A nanobody against the sheet face of yeast EGO2

The site on EGO2, a Saccharomyces cerevisiae protein, mixes aliphatic, aromatic and charged side chains across a set of β-strands and nearby loops. A binder has to cover the nonpolar surface without leaving charged groups cut off from both water and a partner. All structures and binding effects here were computed rather than measured.

Target sequence: MEAEKQSDIKGTIAFDTHGNVIESTGVGSQRIEDIGDLSKVTLDAEGFAQVQGDSLLVHLYKRNDITLAVYTSAQ

Starting nanobody: EVQLVESGGGLVQPGGSLRLSCAASGFIFDFFYMSWVRQAPGKGLEWVAVINWDGGSTDYVDSVKGRFTISRDNAKKSLYLQMNSLRAEDTAVYYCARTVPLPLGGDTLILLVRGQGTLVTVSS

Backbone model:
């Protein structure tokens, strides 16, 4: 297992099943409208997904009815 | 305010042991993987150990397997590293880190937050 310094973490949002924001940082605080679309993304068996946006890549993680979105620079 | 505060570093002789602690606050601790990473003098950052959100899965860099044990206490929002059989090459600043796995990235971790570190010096 290797530690990778993911190059540009731009921000985060964590939210519950009702769409309430639990945590936000960086650009995540300006993208709260994404929650509706992000809550509909199909997650894999581990509760993970990636969503490609215009200039941002969003890494999704769901556990215990909480969803975390990590916004990074697109590749 | 997300905070990670490491403690327990110090000077120890080769073959000795140290236990590092990390107090976490300001976030939902049991949602995240937690890691120890280290930086030896003049070197880059090296991942040392990772533990998943409930402690059910752990992994280590090969050079510390069998000597180091990562653990967490979610009720106390704390992360630990037990370091036994220390060697001079283990000398580094050790950082507690909030991490998540990179989806579809194999063994890669995304480092979200790291603390200020605690210095471990292994020297005669």
């Amino acid at each position: 297992m290797e530690a990778e310094k993911q190059s540009d973490i731009k921000g985060t949002i964590a939210f519950d099943t009702h769409g309430n924001v639990i945590e936000s940082t960086g650009v995540g605080s300006q993208r709260i409208e994404d929650i509706g679309d992000l809550s509909k993304v199909t997650l894999d068996a581990e509760g993970f997904a990636q969503v490609q946006g215009d200039s941002l890549l969003v890494h999704l993680y769901k556990r215990n009815d909480i969803t975390l979105a990590v916004y990074t620079s697109a590749q | 305010e997300v905070q990670l505060v490491e403690s327990g570093g110090g000077l120890v002789q080769p073959g000795g042991s140290l236990r590092l602690s990390c107090a976490a606050s300001g976030f939902i601790f049991d949602f995240f993987y937690m890691s120890w990473v280290r930086q030896a003098p003049g070197k880059g950052l090296e991942w040392v150990a990772v533990i998943n959100w409930d402690g059910g899965s752990t992994d280590y860099v090969d050079s510390v397997k069998g000597r180091f044990t990562i653990s967490r206490d979610n009720a106390k929002k704390s992360l630990y590293l037990q370091m036994n059989s220390l060697r001079a090459e283990d000398t580094a600043v050790y950082y507690c880190a909030r991490t998540v796995p990179l989806p579809l990235g194999g063994d890669t971790l995304i480092l979200l937050v790291r603390g200020q570190g605690t210095l471990v010096t292994v020297s005669s």

Numbering runs sequentially along each chain and follows no antibody scheme. At the start, the binder's CDR1 lay against target I22, Y61, R63, I66 and L68, while CDR3 reached across target F48, H59 and V70 to the target's N-terminus.

In round 1, introducing D59→F/I110→R left predicted binding about the same. In CDR3, I110 had rested on target I9 and H59. The arginine kept I9, formed a salt bridge with target D8 and hydrogen-bonded to the backbone of target K5, while F59 in CDR2 found no lasting partner. The pose shifted, and losses elsewhere may have offset the polar gains. Neither substitution was kept.

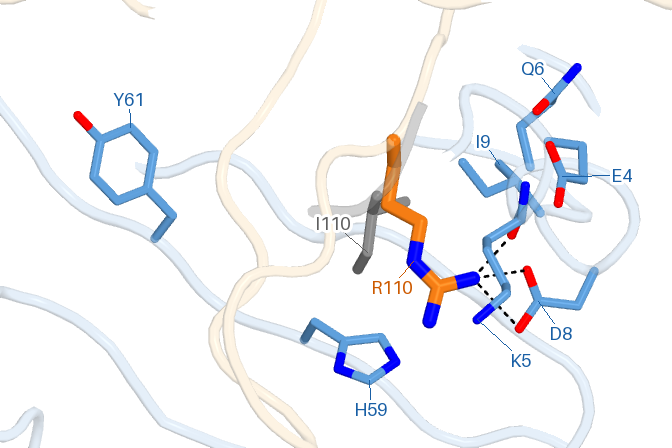
I110→R near target K5, D8, I9 and H59, with the old side chain gray, the new one orange and target residues blue. Dashes in these pictures mark polar contacts in a single prediction; the description keeps to bonds found in a majority of the models.

In round 2, the computed effect of P103→F/L109→W on binding was neutral. Within CDR3, P103 had touched target F48, Q50, H59 and Y61, but phenylalanine reached only F48. Binder position 109 exchanged target M1 for A3. The larger rings apparently rearranged the contacts without improving them, and the pair was set aside.

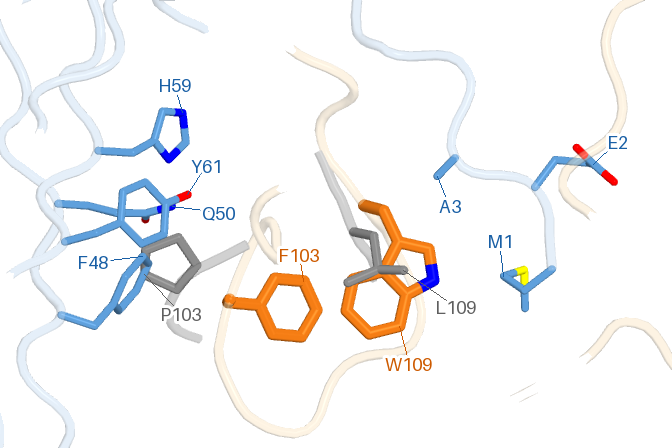
P103→F/L109→W with target M1, A3, F48, Q50, H59 and Y61.

Round 3, P103→H/I110→V, gave what was probably a worse binder by prediction. It could not be placed reliably on the target, so contacts offer no explanation. A more polar residue at 103 and a shorter one at 110 might have loosened the packing around target H59. The starting sequence remained the working design.

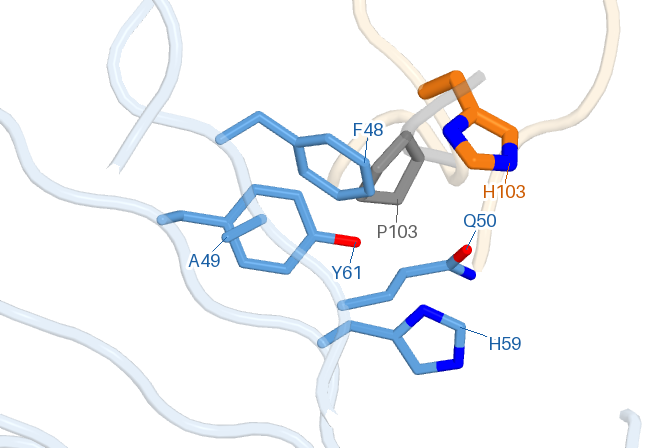
P103→H with target F48, Q50, H59 and Y61.

With P101→F/L102→F in round 4, recognition of the target was expected to continue largely unaltered. In CDR3, P101 had lain on target F48 and made a backbone hydrogen bond to target Y61, while L102 only grazed the surface. The new pose was too uncertain to show how the rings would fit, and the pair was dropped.

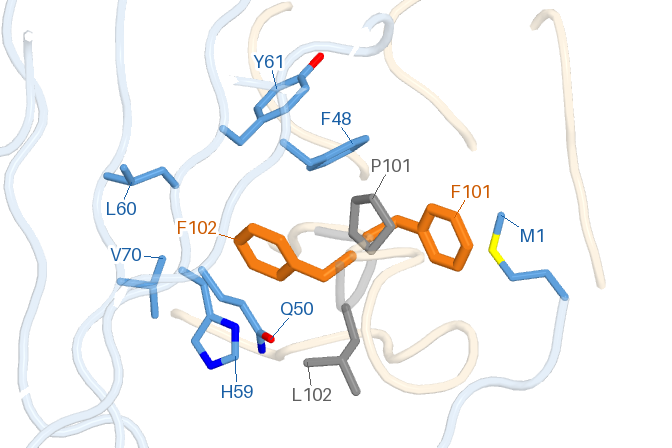
P101→F/L102→F with target F48, Q50, H59 and Y61.

Introducing D107→Y in round 5 left modelled binding essentially intact. Like the aspartate, this CDR3 tyrosine touched target M1, and in a shifted pose it added a main-chain hydrogen bond with target E4. Such a bond needs no aromatic ring, and CDR1 meanwhile lost contacts with target I22 and Y61, which may explain the lack of gain. The working design stood.

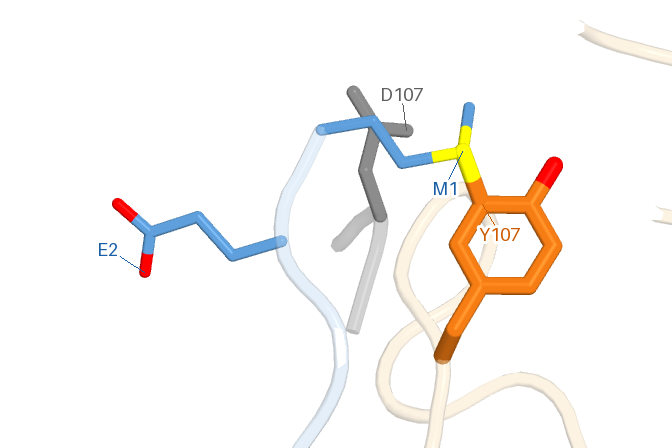
D107→Y beside target M1 and E2, with the old binder laid onto the new pose.

In round 6, the predicted effect of F27→N/I110→Y was favorable. Y110 retained the isoleucine's contacts with target I9 and H59, extended to target E4 and T72, and hydrogen-bonded to H59. Position 27 in CDR1 stayed marginal to the interface. A ring with a polar tip plausibly suited this mixed patch, although the two substitutions were not tested separately. Both entered the working design.

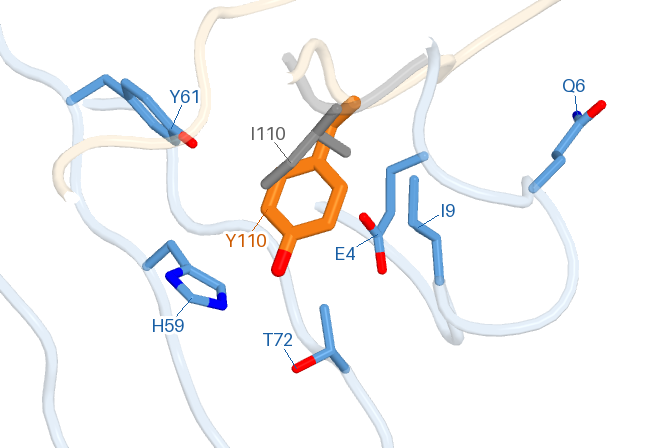
I110→Y among target E4, I9, H59 and T72.

Round 7, P101→S/V113→Q, produced a far worse predicted binder. S101 lost the proline's backbone hydrogen bond to target Y61, Q113 lost the valine's faint touch on target Q6, and the pose moved. Proline restricts the backbone, so serine may have let CDR3 relax out of position, but the glutamine could share the blame. Both were discarded.

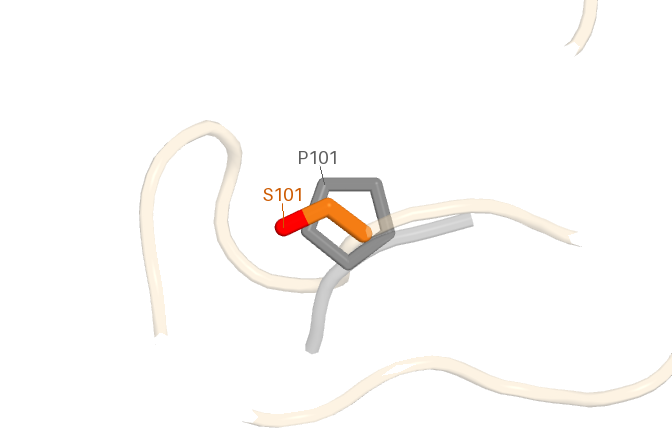
P101→S, with no target residue close enough to be drawn.

With F31→W/D107→N in round 8, recognition was expected to improve slightly. W31 in CDR1 occupied the same patch as the phenylalanine, against target Y61, R63, I66 and L68, and added hydrogen bonds with R63. N107 gave up the aspartate's contacts with target M1 and E2. Tryptophan offers a hydrogen-bond donor along with a broad nonpolar face, making it the likelier contributor. Both substitutions were carried forward.

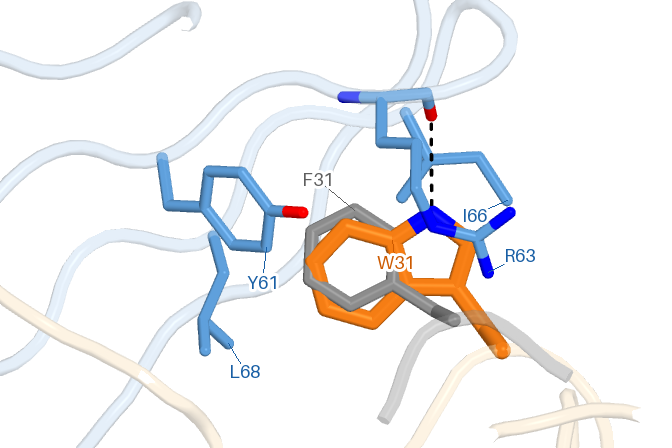
F31→W against target Y61, R63, I66 and L68.

Introducing the reversion W31→F alone in round 9 lowered predicted binding. The phenylalanine covered the same target residues, but the hydrogen bonds with target R63 disappeared. This isolated the preference for tryptophan and suggested that its polar contacts mattered beyond packing alone. W31 stayed.

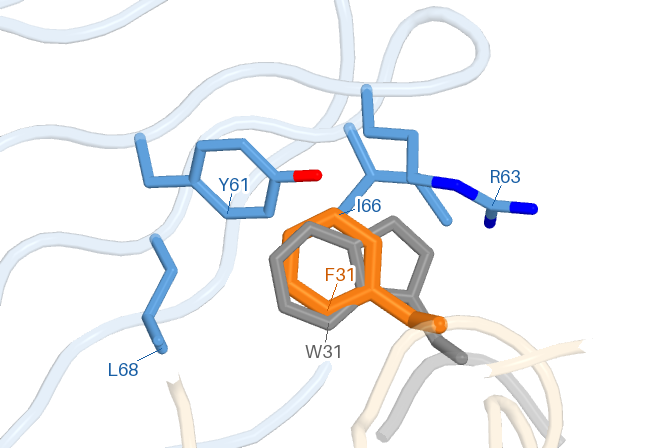
W31→F against target Y61, R63, I66 and L68.

In round 10, the modelled effect of W31→F/Y110→F was neutral. F31 again lacked the hydrogen bonds with target R63. F110 lost the one to target H59 but still lay against I9 and H59, and added target K5 and T72. Since the reversion alone had been worse, F110 appeared to compensate, which argued that the tyrosine hydroxyl was dispensable. The working design kept W31 and Y110.

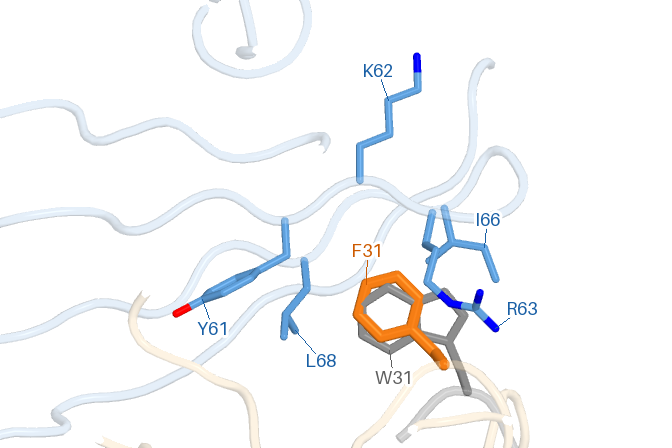
W31→F with target Y61, K62, R63, I66 and L68.

Round 11, T108→K/L112→F, yielded a much poorer binder in the predictions. In CDR3, K108 turned a glancing contact with target E4 into a salt bridge. F112 left the leucine's place on target V70 for target I9 and L68, and binder Y110 lost its own contact with I9. The ring may have crowded its neighbor, though neither substitution was isolated. Both were rejected.

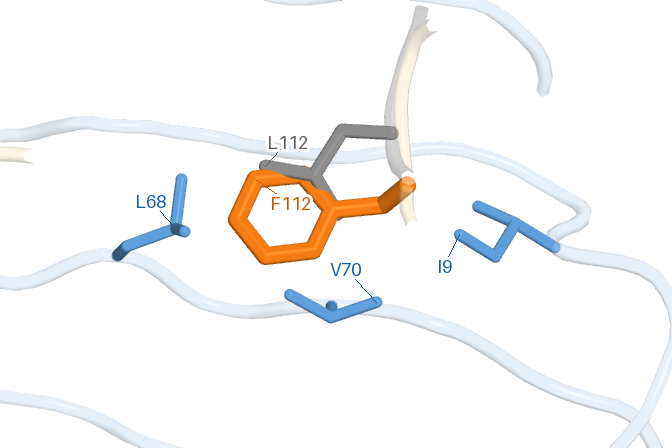
L112→F with target I9, L68 and V70.

With V100→Y in round 12, recognition was predicted to deteriorate. In the working design this CDR3 valine touched target L68. Tyrosine also reached target F48, Y61 and V70 and hydrogen-bonded to the backbone of target L60. However, the pose shifted, binder W47 and L109 came off target M1, and binder P103 left target F48. Making room for the ring probably cost more than it returned, and V100 was retained.

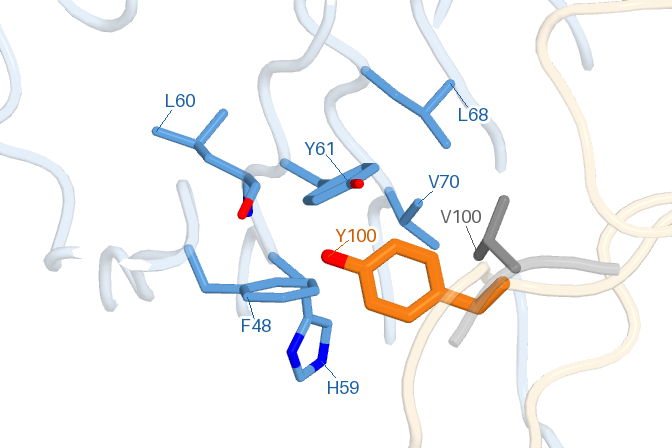
V100→Y among target F48, L60, Y61, L68 and V70.

Introducing Y33→D in round 13 raised predicted binding. The CDR1 tyrosine had made no persistent contact, whereas aspartate formed a salt bridge with target R63, against which binder W31 and W53 already lay. The carboxylate likely supplied a countercharge for a partly covered arginine. Binder W31 also gained a hydrogen bond to the backbone of target I66. D33 joined the working design.

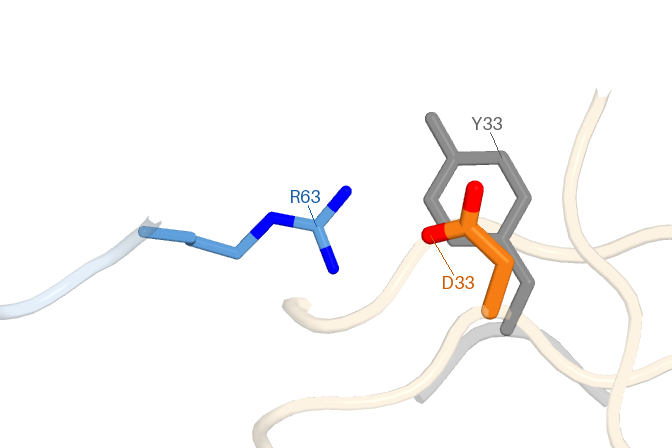
Y33→D beside target R63.

In round 14, the computed effect of F32→K/W53→T was strongly detrimental. F32 in CDR1 had covered target L68, and W53 in CDR2 had lain along target R63 and N64. No dependable pose emerged, so any explanation is conjecture, but lysine is a poor match for a leucine surface and threonine cannot replace the area of an indole. Neither was adopted.

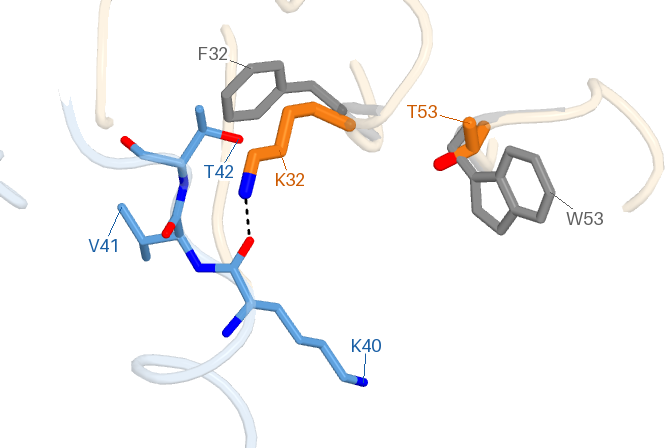
F32→K/W53→T with target K40, V41 and T42, the old binder laid onto the new pose.

The best design overall came from round 13 and carried F27→N/F31→W/Y33→D/D107→N/I110→Y. It was predicted to bind far better than the start, with moderate confidence in the modelled interface.

Final nanobody: EVQLVESGGGLVQPGGSLRLSCAASGNIFDWFDMSWVRQAPGKGLEWVAVINWDGGSTDYVDSVKGRFTISRDNAKKSLYLQMNSLRAEDTAVYYCARTVPLPLGGNTLYLLVRGQGTLVTVSS

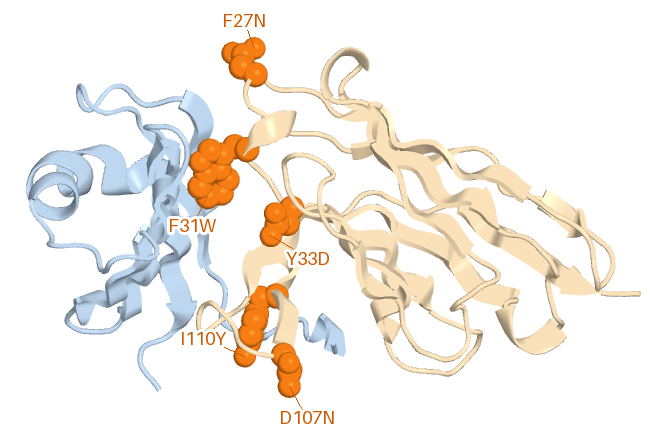
The final complex, with the target pale blue, the binder pale orange and side chains that differ from the start as orange spheres.

The predictions most clearly favor a binder built around target R63, with tryptophan at binder position 31 to pack and hydrogen-bond there and aspartate at 33 to pair with the charge. Single substitutions support both. Binder F32 and W53 flank this patch and seem best left aromatic, while binder R98 pairs with target E23. Neither N27 nor N107 was shown to help on its own.

In CDR3, the predictions favor compact valine at 100 and, on the weaker evidence of paired substitutions, an aromatic ring at 110 against target I9 and leucine at 112 against target V70. P101 holds a backbone hydrogen bond to target Y61, although a pair containing phenylalanine there was tolerated. The changes to avoid are tyrosine at 100 and the pairs P103→H/I110→V, P101→S/V113→Q, T108→K/L112→F and F32→K/W53→T. Extra bulk or salt bridges toward the target's N-terminal stretch brought no predicted gain at binder positions 107 to 109 in the combinations tried.